# Designing a minibinder against an ESAT-6-like protein

The target is an ESAT-6-like protein from Chloroflexota.

Target sequence: MMGDLESLMKNNIQADYEILEEAARLFYRQSDDLDQLRRRMIKCMEALEHNGWWGKGADAFYREMDLHVLPTLRRLIDALGSAGWTTRKSADIFADAEDEASDFFRLKK

Starting binder: MKELKELLKDLKKQLKNTKKIIDILEKAIKLAEKKGRLSNKEVKEQLKEKLKNLKEKHKEAEEAKDLFKDLIKGLEKEIKEMKKKNN

Structure prediction before any mutation:
Amino acid sequence: MMGDLESLMKNNIQADYEILEEAARLFYRQSDDLDQLRRRMIKCMEALEHNGWWGKGADAFYREMDLHVLPTLRRLIDALGSAGWTTRKSADIFADAEDEASDFFRLKK
Amino acid sequence: MKELKELLKDLKKQLKNTKKIIDILEKAIKLAEKKGRLSNKEVKEQLKEKLKNLKEKHKEAEEAKDLFKDLIKGLEKEIKEMKKKNN
């Protein structure tokens, strides 16, 4: 009975680590993807400013992009890097705590 | 016009990625909350700042999602108005 519980706990711990590690990888990947798209968006805006004449709608668009969208996107890109690191550290904390508990149960004197 | 359509395509891709990020953040937050409830006091304290940080990033992703939605909507309207003038 106790051996079965310990086996289930180890399997559950492995799945949790895999979930957190996958999340961390996705956060880093999405951060890179968003930064590449941010750079493309800036290039598109520069091309539009050089070749396009926009009326009141264009002025509102450029203002929204400069004041709100691009700064928010920059913060999101940075936040994803931080989230990846934070998720990775959370997984480390769980792994260390679970290893210490497992060693305690398995210690023999 | 061509540049506007490419920007719209990129913004829609950004919105899709942001929605995926929100889903991933929600799953990571739920798992950290579950492990915190099942963990001793020391592990709970170590996770407190991490969980707060993830929740702040979730809020930022939700805000970015709303900004992308509004921008896409406005840009689509501008593109339609330009087509009407050219016809």
């Amino acid at each position: 009975m106790m051996g079965d519980l310990e086996s289930l706990m180890k399997n559950n711990i492995q799945a949790d680590y895999e979930i957190l590690e996958e999340a961390a990888r996705l956060f880093y990947r999405q951060s890179d993807d968003l930064d590449q798209l941010r750079r493309r968006m800036i290039k598109c805006m520069e091309a539009l400013e050089h070749n396009g004449w926009w009326g009141k709608g264009a002025d509102a668009f450029y203002r929204e992009m400069d004041l709100h969208v691009l700064p928010t996107l920059r913060r999101l890109i940075d936040a994803l890097g931080s989230a990846g690191w934070t998720t990775r550290k959370s997984a480390d904390i769980f792994a260390d705590a679970e290893d210490e508990a497992s060693d305690f149960f398995r210690l023999k004197k | 016009m061509k540049e506007l359509k490419e920007l719209l395509k990129d913004l829609k891709k950004q919105l899709k990625n942001t929605k995926k990020i929100i889903d991933i953040l929600e799953k990571a937050i739920k798992l950290a909350e579950k492990k915190g409830r099942l963990s001793n006091k020391e592990v709970k304290e170590q996770l407190k700042e991490k969980l707060k940080n993830l929740k702040e990033k979730h809020k930022e992703a939700e805000e970015a999602k709303d900004l992308f939605k509004d921008l896409i909507k406005g840009l689509e309207k501008e593109i339609k108005e330009m087509k009407k003038k050219n016809n």

All structures and binding effects described here are computed, and none has been tested by experiment.

## 1. What does L25I do in the binder's first helix?

Predicted affinity is about the same, so the starting design remains the reference. Leucine and isoleucine both rest against target F27, which suggests that this aromatic ring accepts either hydrophobic shape.

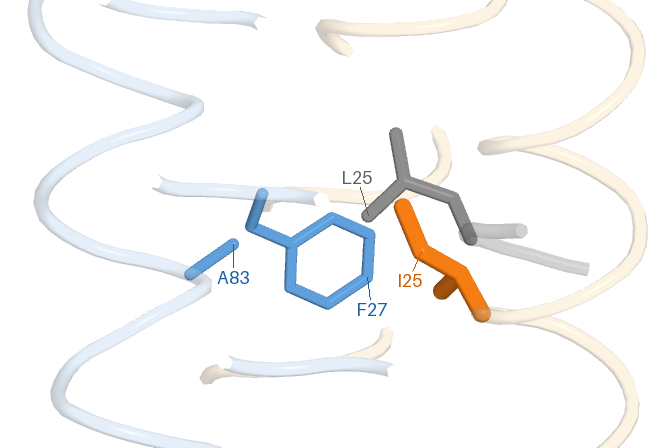
L25I is shown near target F27 and A83, with the old side chain gray, the new one orange and target residues blue. Throughout, dashed lines are the polar contacts of just the one model drawn; the discussion ignores those that don't recur across predictions.

## 2. What happens when L31K adds a charge to the first helix?

Predicted binding is essentially unchanged, and L31 stays. Leucine touches target D16, while lysine forms a salt bridge with it. The cost of taking charged groups out of water may offset their attraction.

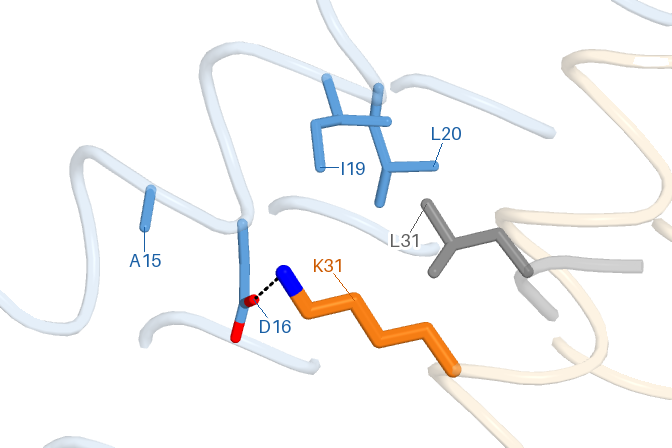
L31K is shown with target A15, D16, I19 and L20.

## 3. How does A64V in the second helix affect binding?

Predicted affinity holds about level, so the reference keeps A64. Both residues contact target L76, and the larger valine finds no additional partner.

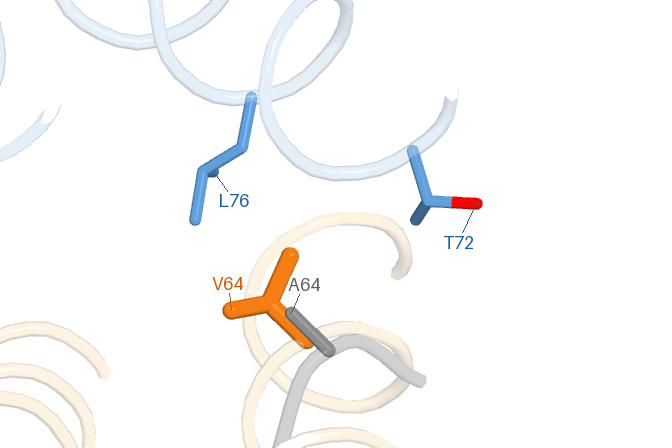
A64V appears beside target T72 and L76.

## 4. What follows from pairing I24V with G74L?

Predicted affinity rises, and the double mutant becomes the reference. In the first helix, V24 keeps isoleucine's contacts with target A23 and F27 and adds L26. In the second, neither residue at position 74 steadily touches the target, though leucine generally favors a helix more than glycine does. A closer hydrophobic fit or a steadier helix could explain the gain, but neither mutation is tested alone.

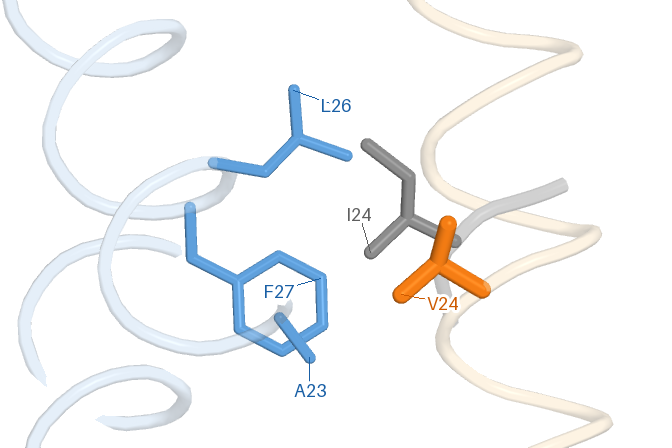
I24V is shown with target A23, L26 and F27.

## 5. What does an aromatic ring do in L11F?

Predicted binding hardly moves, and the mutation is dropped. L11, in the first helix, only grazes target L37, whereas phenylalanine lies against both L37 and M41. The contacts do not explain why this extra hydrophobic packing brings no gain.

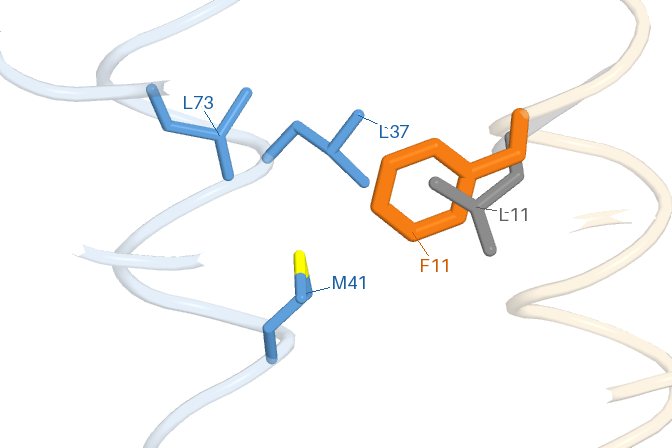
L11F appears with target L37, M41 and L73.

## 6. How does L4Y fare near the binder's N-terminus?

It is predicted to impair binding, so L4 stays. Tyrosine retains leucine's contact with target L48 and adds C44, while farther along the helix binder I21 loses target L80. The bulky, partly polar ring may shift how the helix sits.

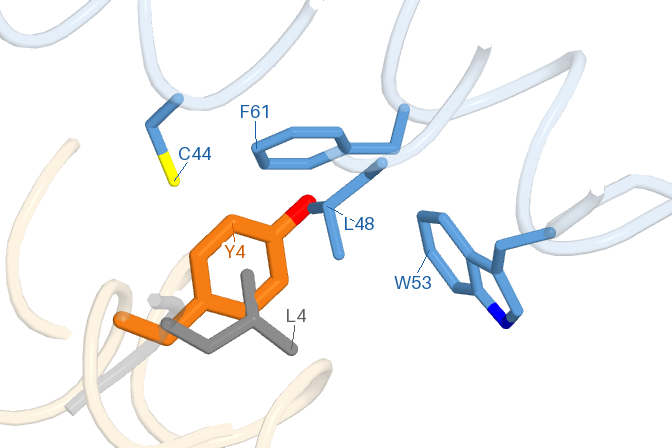
L4Y is shown among target C44, L48, W53 and F61.

## 7. Does moving a side-chain branch with L67I matter?

Predicted affinity is higher, and I67 joins the reference. Both isomers meet target V69 and T72 from the second helix. Elsewhere, binder L11 gains target M41 and binder L71 gains target F61 and M65, although binder N17 loses its hydrogen bond to target Q30. Isoleucine's shape may let the surrounding hydrophobic surfaces settle closer together.

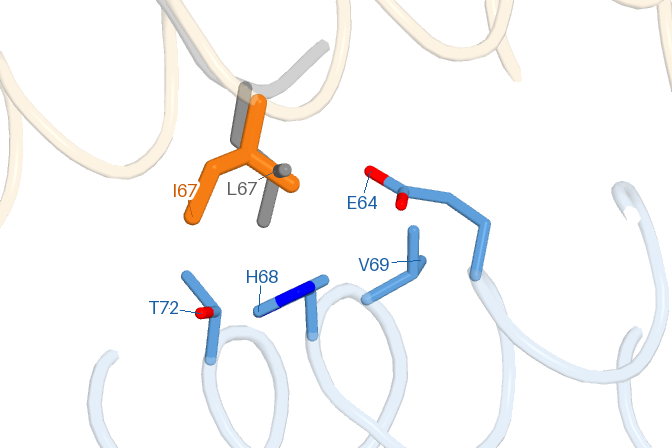
L67I appears with target E64, H68, V69 and T72.

## 8. What is the effect of K50H in the second helix?

Predicted affinity falls, and K50 is retained. Lysine contacts target T86, while histidine touches W85 and K89 as well. The contacts alone do not account for the loss, though histidine's rigid ring and weaker helix preference may contribute.

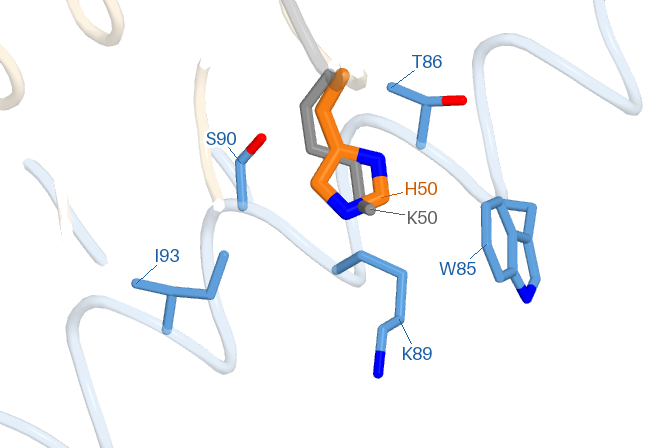
K50H is shown with target W85, T86, K89, S90 and I93.

## 9. What happens when K57V shortens a second-helix side chain?

The mutation is predicted to improve binding and enters the reference. Like lysine, valine sits against target A79 and A83. A compact, uncharged side chain plausibly suits these small nonpolar residues better than a long, charged one.

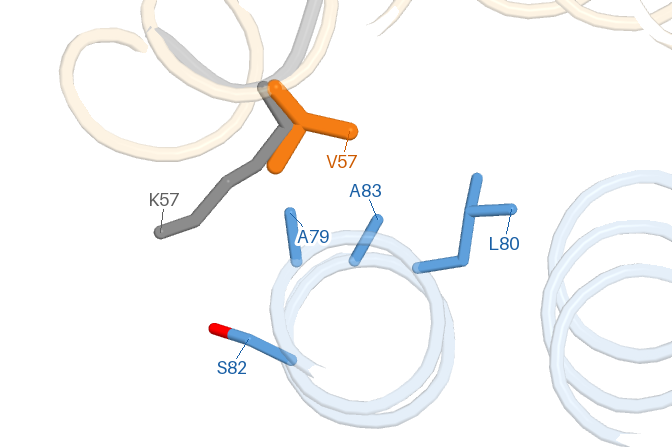
K57V appears beside target A79, L80, S82 and A83.

## 10. How do Q14N and L25F act together in the first helix?

Predicted affinity stays about the same, and neither is kept. N14 still touches target L34 and L37 but lacks glutamine's hydrogen bond to target Q30, which now bonds to binder T18. F25 keeps target F27 and also reaches L80 and A83. Gains and losses may cancel, but the separate effects are unknown.

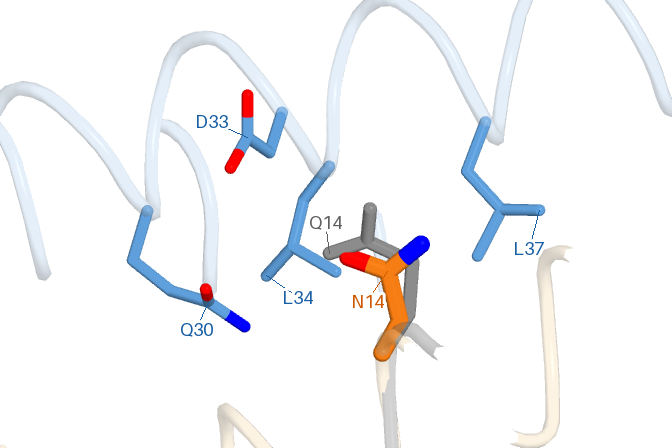
Q14N is shown with target Q30, D33, L34 and L37.

## 11. What does reversing a charge with E78R do?

It is predicted to diminish binding, so E78 remains. Near the end of the second helix, glutamate lies against target G57, whereas arginine meets W53 in a target loop. Binder L4 loses W53 and binder L7 loses target F61, suggesting that arginine disturbs the first helix's hydrophobic packing.

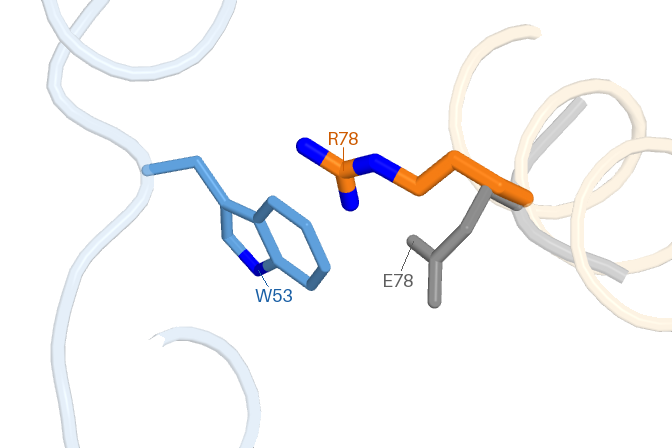
E78R is shown near target W53, with the old binder superimposed on the new pose.

## 12. How does the interface respond to V57L?

Predicted affinity falls sharply, and the reference keeps V57. Leucine preserves valine's contacts with target A79 and A83 and extends to F27 and L80, while binder E60 loses A79. The site may be too tight for leucine's forked end, whereas valine is shorter and the original lysine can bend away.

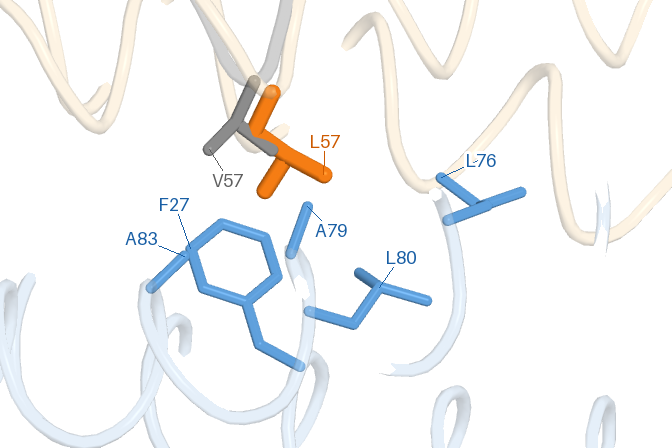
V57L appears among target F27, L76, A79, L80 and A83.

## 13. What comes of combining L47P and A64I in the second helix?

Predicted affinity is lower, and both are discarded. L47 contacts target S90, I93 and F94, but proline keeps only F94. I64 adds target T72 and L73 to alanine's contact with L76. Proline is a plausible cause, since it sheds contacts and tends to disrupt helices, but the pair does not isolate its effect.

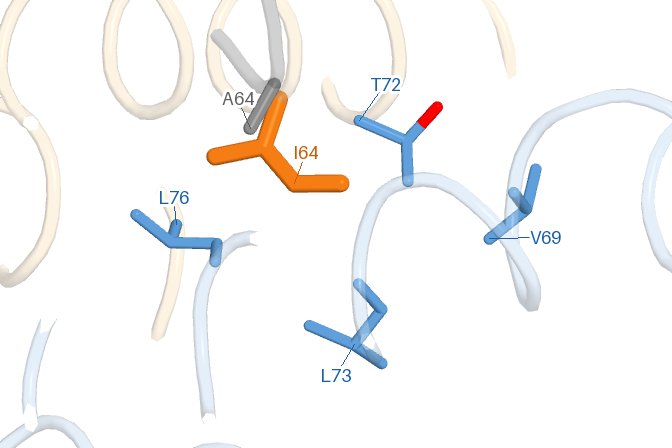
A64I is shown with target V69, T72, L73 and L76.

## 14. Does the hydroxyl added by F68Y make a difference?

The mutation is predicted to impair binding, so F68 stays. From the second helix, phenylalanine touches target L34 and L73, while tyrosine holds only L73. A polar hydroxyl probably fits poorly among leucine side chains, which offer it no hydrogen bond.

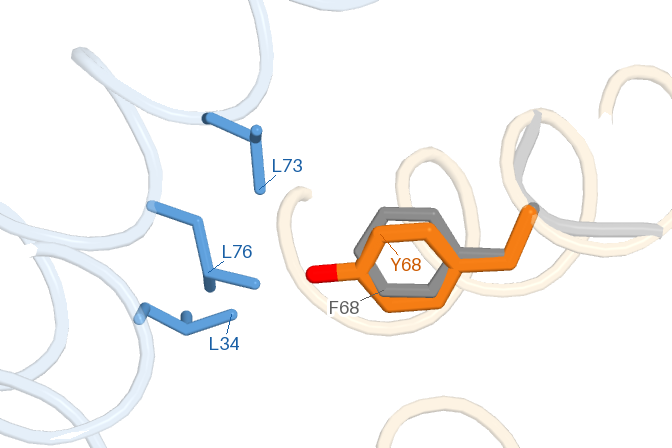
F68Y appears with target L34, L73 and L76.

## 15. What does a polar side chain do in A64N?

Predicted binding is little changed, and A64 remains. Asparagine contacts target L76 just as alanine does, and neighboring binder E63 gains a salt bridge to target R75. Together with A64V, this suggests a position tolerant of modest changes in size and polarity.

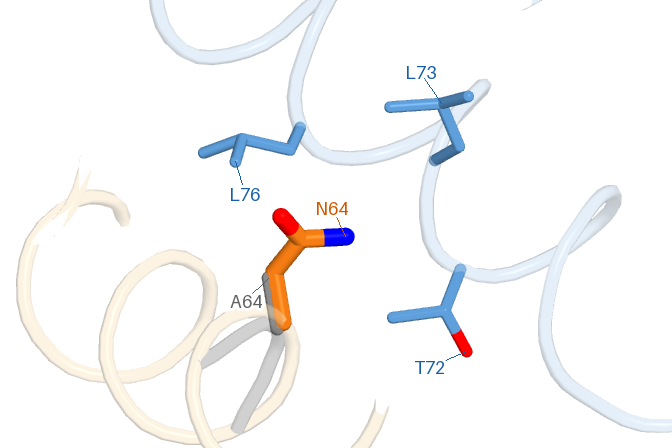
A64N is shown beside target T72, L73 and L76.

## 16. How does N17L in the first helix fare?

Predicted affinity is lower, so N17 is kept. Asparagine only brushes target Q30, while leucine makes fuller contact. Placing a nonpolar group against that amide may hinder its hydrogen bonding with water or the binder.

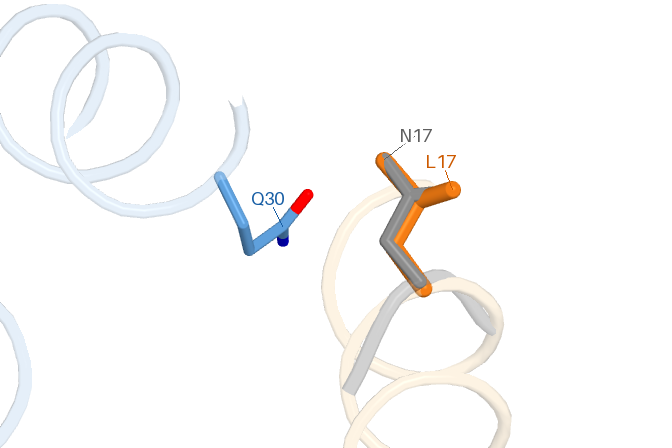
N17L appears next to target Q30.

## 17. What happens when E60I removes a charge from the second helix?

The mutation is predicted to boost binding and becomes part of the reference. Glutamate forms a salt bridge with target R75 and touches A79, whereas isoleucine lies against R75 and L76. Binder E63 takes over the salt bridge, and binder I67 gains target H68. The benefit may come from adding hydrophobic contact while R75 still has a charged partner.

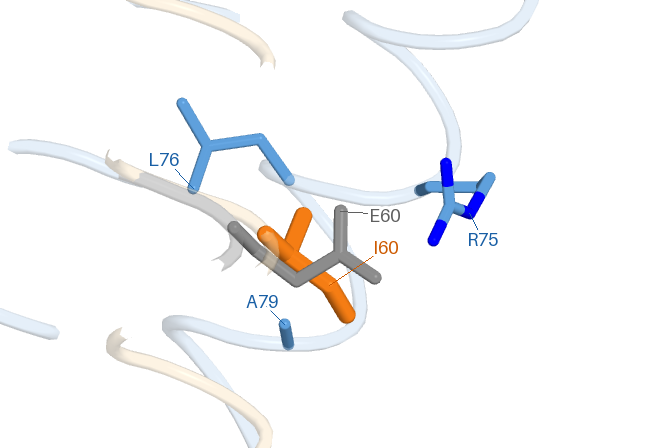
E60I is shown with target R75, L76 and A79.

## The best design

The design from trial 17 is the best overall, carrying I24V, K57V, E60I, L67I and G74L. Its predicted affinity is far higher than that of the starting binder, and its interface is modeled with confidence.

Final binder: MKELKELLKDLKKQLKNTKKIIDVLEKAIKLAEKKGRLSNKEVKEQLKEKLKNLKEVHKIAEEAKDIFKDLIKLLEKEIKEMKKKNN

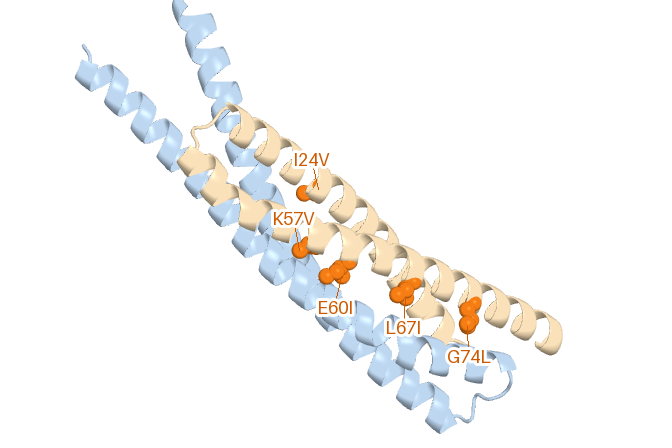
The final complex shows the target in pale blue and the binder in pale orange, with side chains that differ from the start as orange spheres.

## What this target wants from a binder

The predictions favor two helices presenting a long, mostly hydrophobic face. On the first, binder L4, L7 and L11 cover target M41, C44, L48, W53 and F61, while binder I21, V24 and L25 gather around target F27. On the second, binder L47 meets target I93 and F94, and binder L71, L74 and L75 surround target F61.

Shape appears to matter especially along the second helix. The models favor compact valine at 57 against target A79 and A83, isoleucine at 60 beside target L76, isoleucine at 67 against target V69 and T72, and phenylalanine over tyrosine at 68. Binder positions 11, 25, 31 and 64 seem more tolerant.

Polar contacts complete the modeled interface. Binder D10 pairs with target R40, binder K35 with target D16 and E98, and binder E63 with target R75. Hydrogen bonds link binder Q14 to target Q30 and binder N53 to target S82 and T86.

The predictions argue most strongly against leucine at binder position 57. They also disfavor tyrosine at 4 or 68, leucine at 17, histidine at 50, arginine at 78 and possibly proline at 47. Several of these touch more target residues than the side chains they replace, so the predictions favor a matching shape and polarity over simply adding contacts.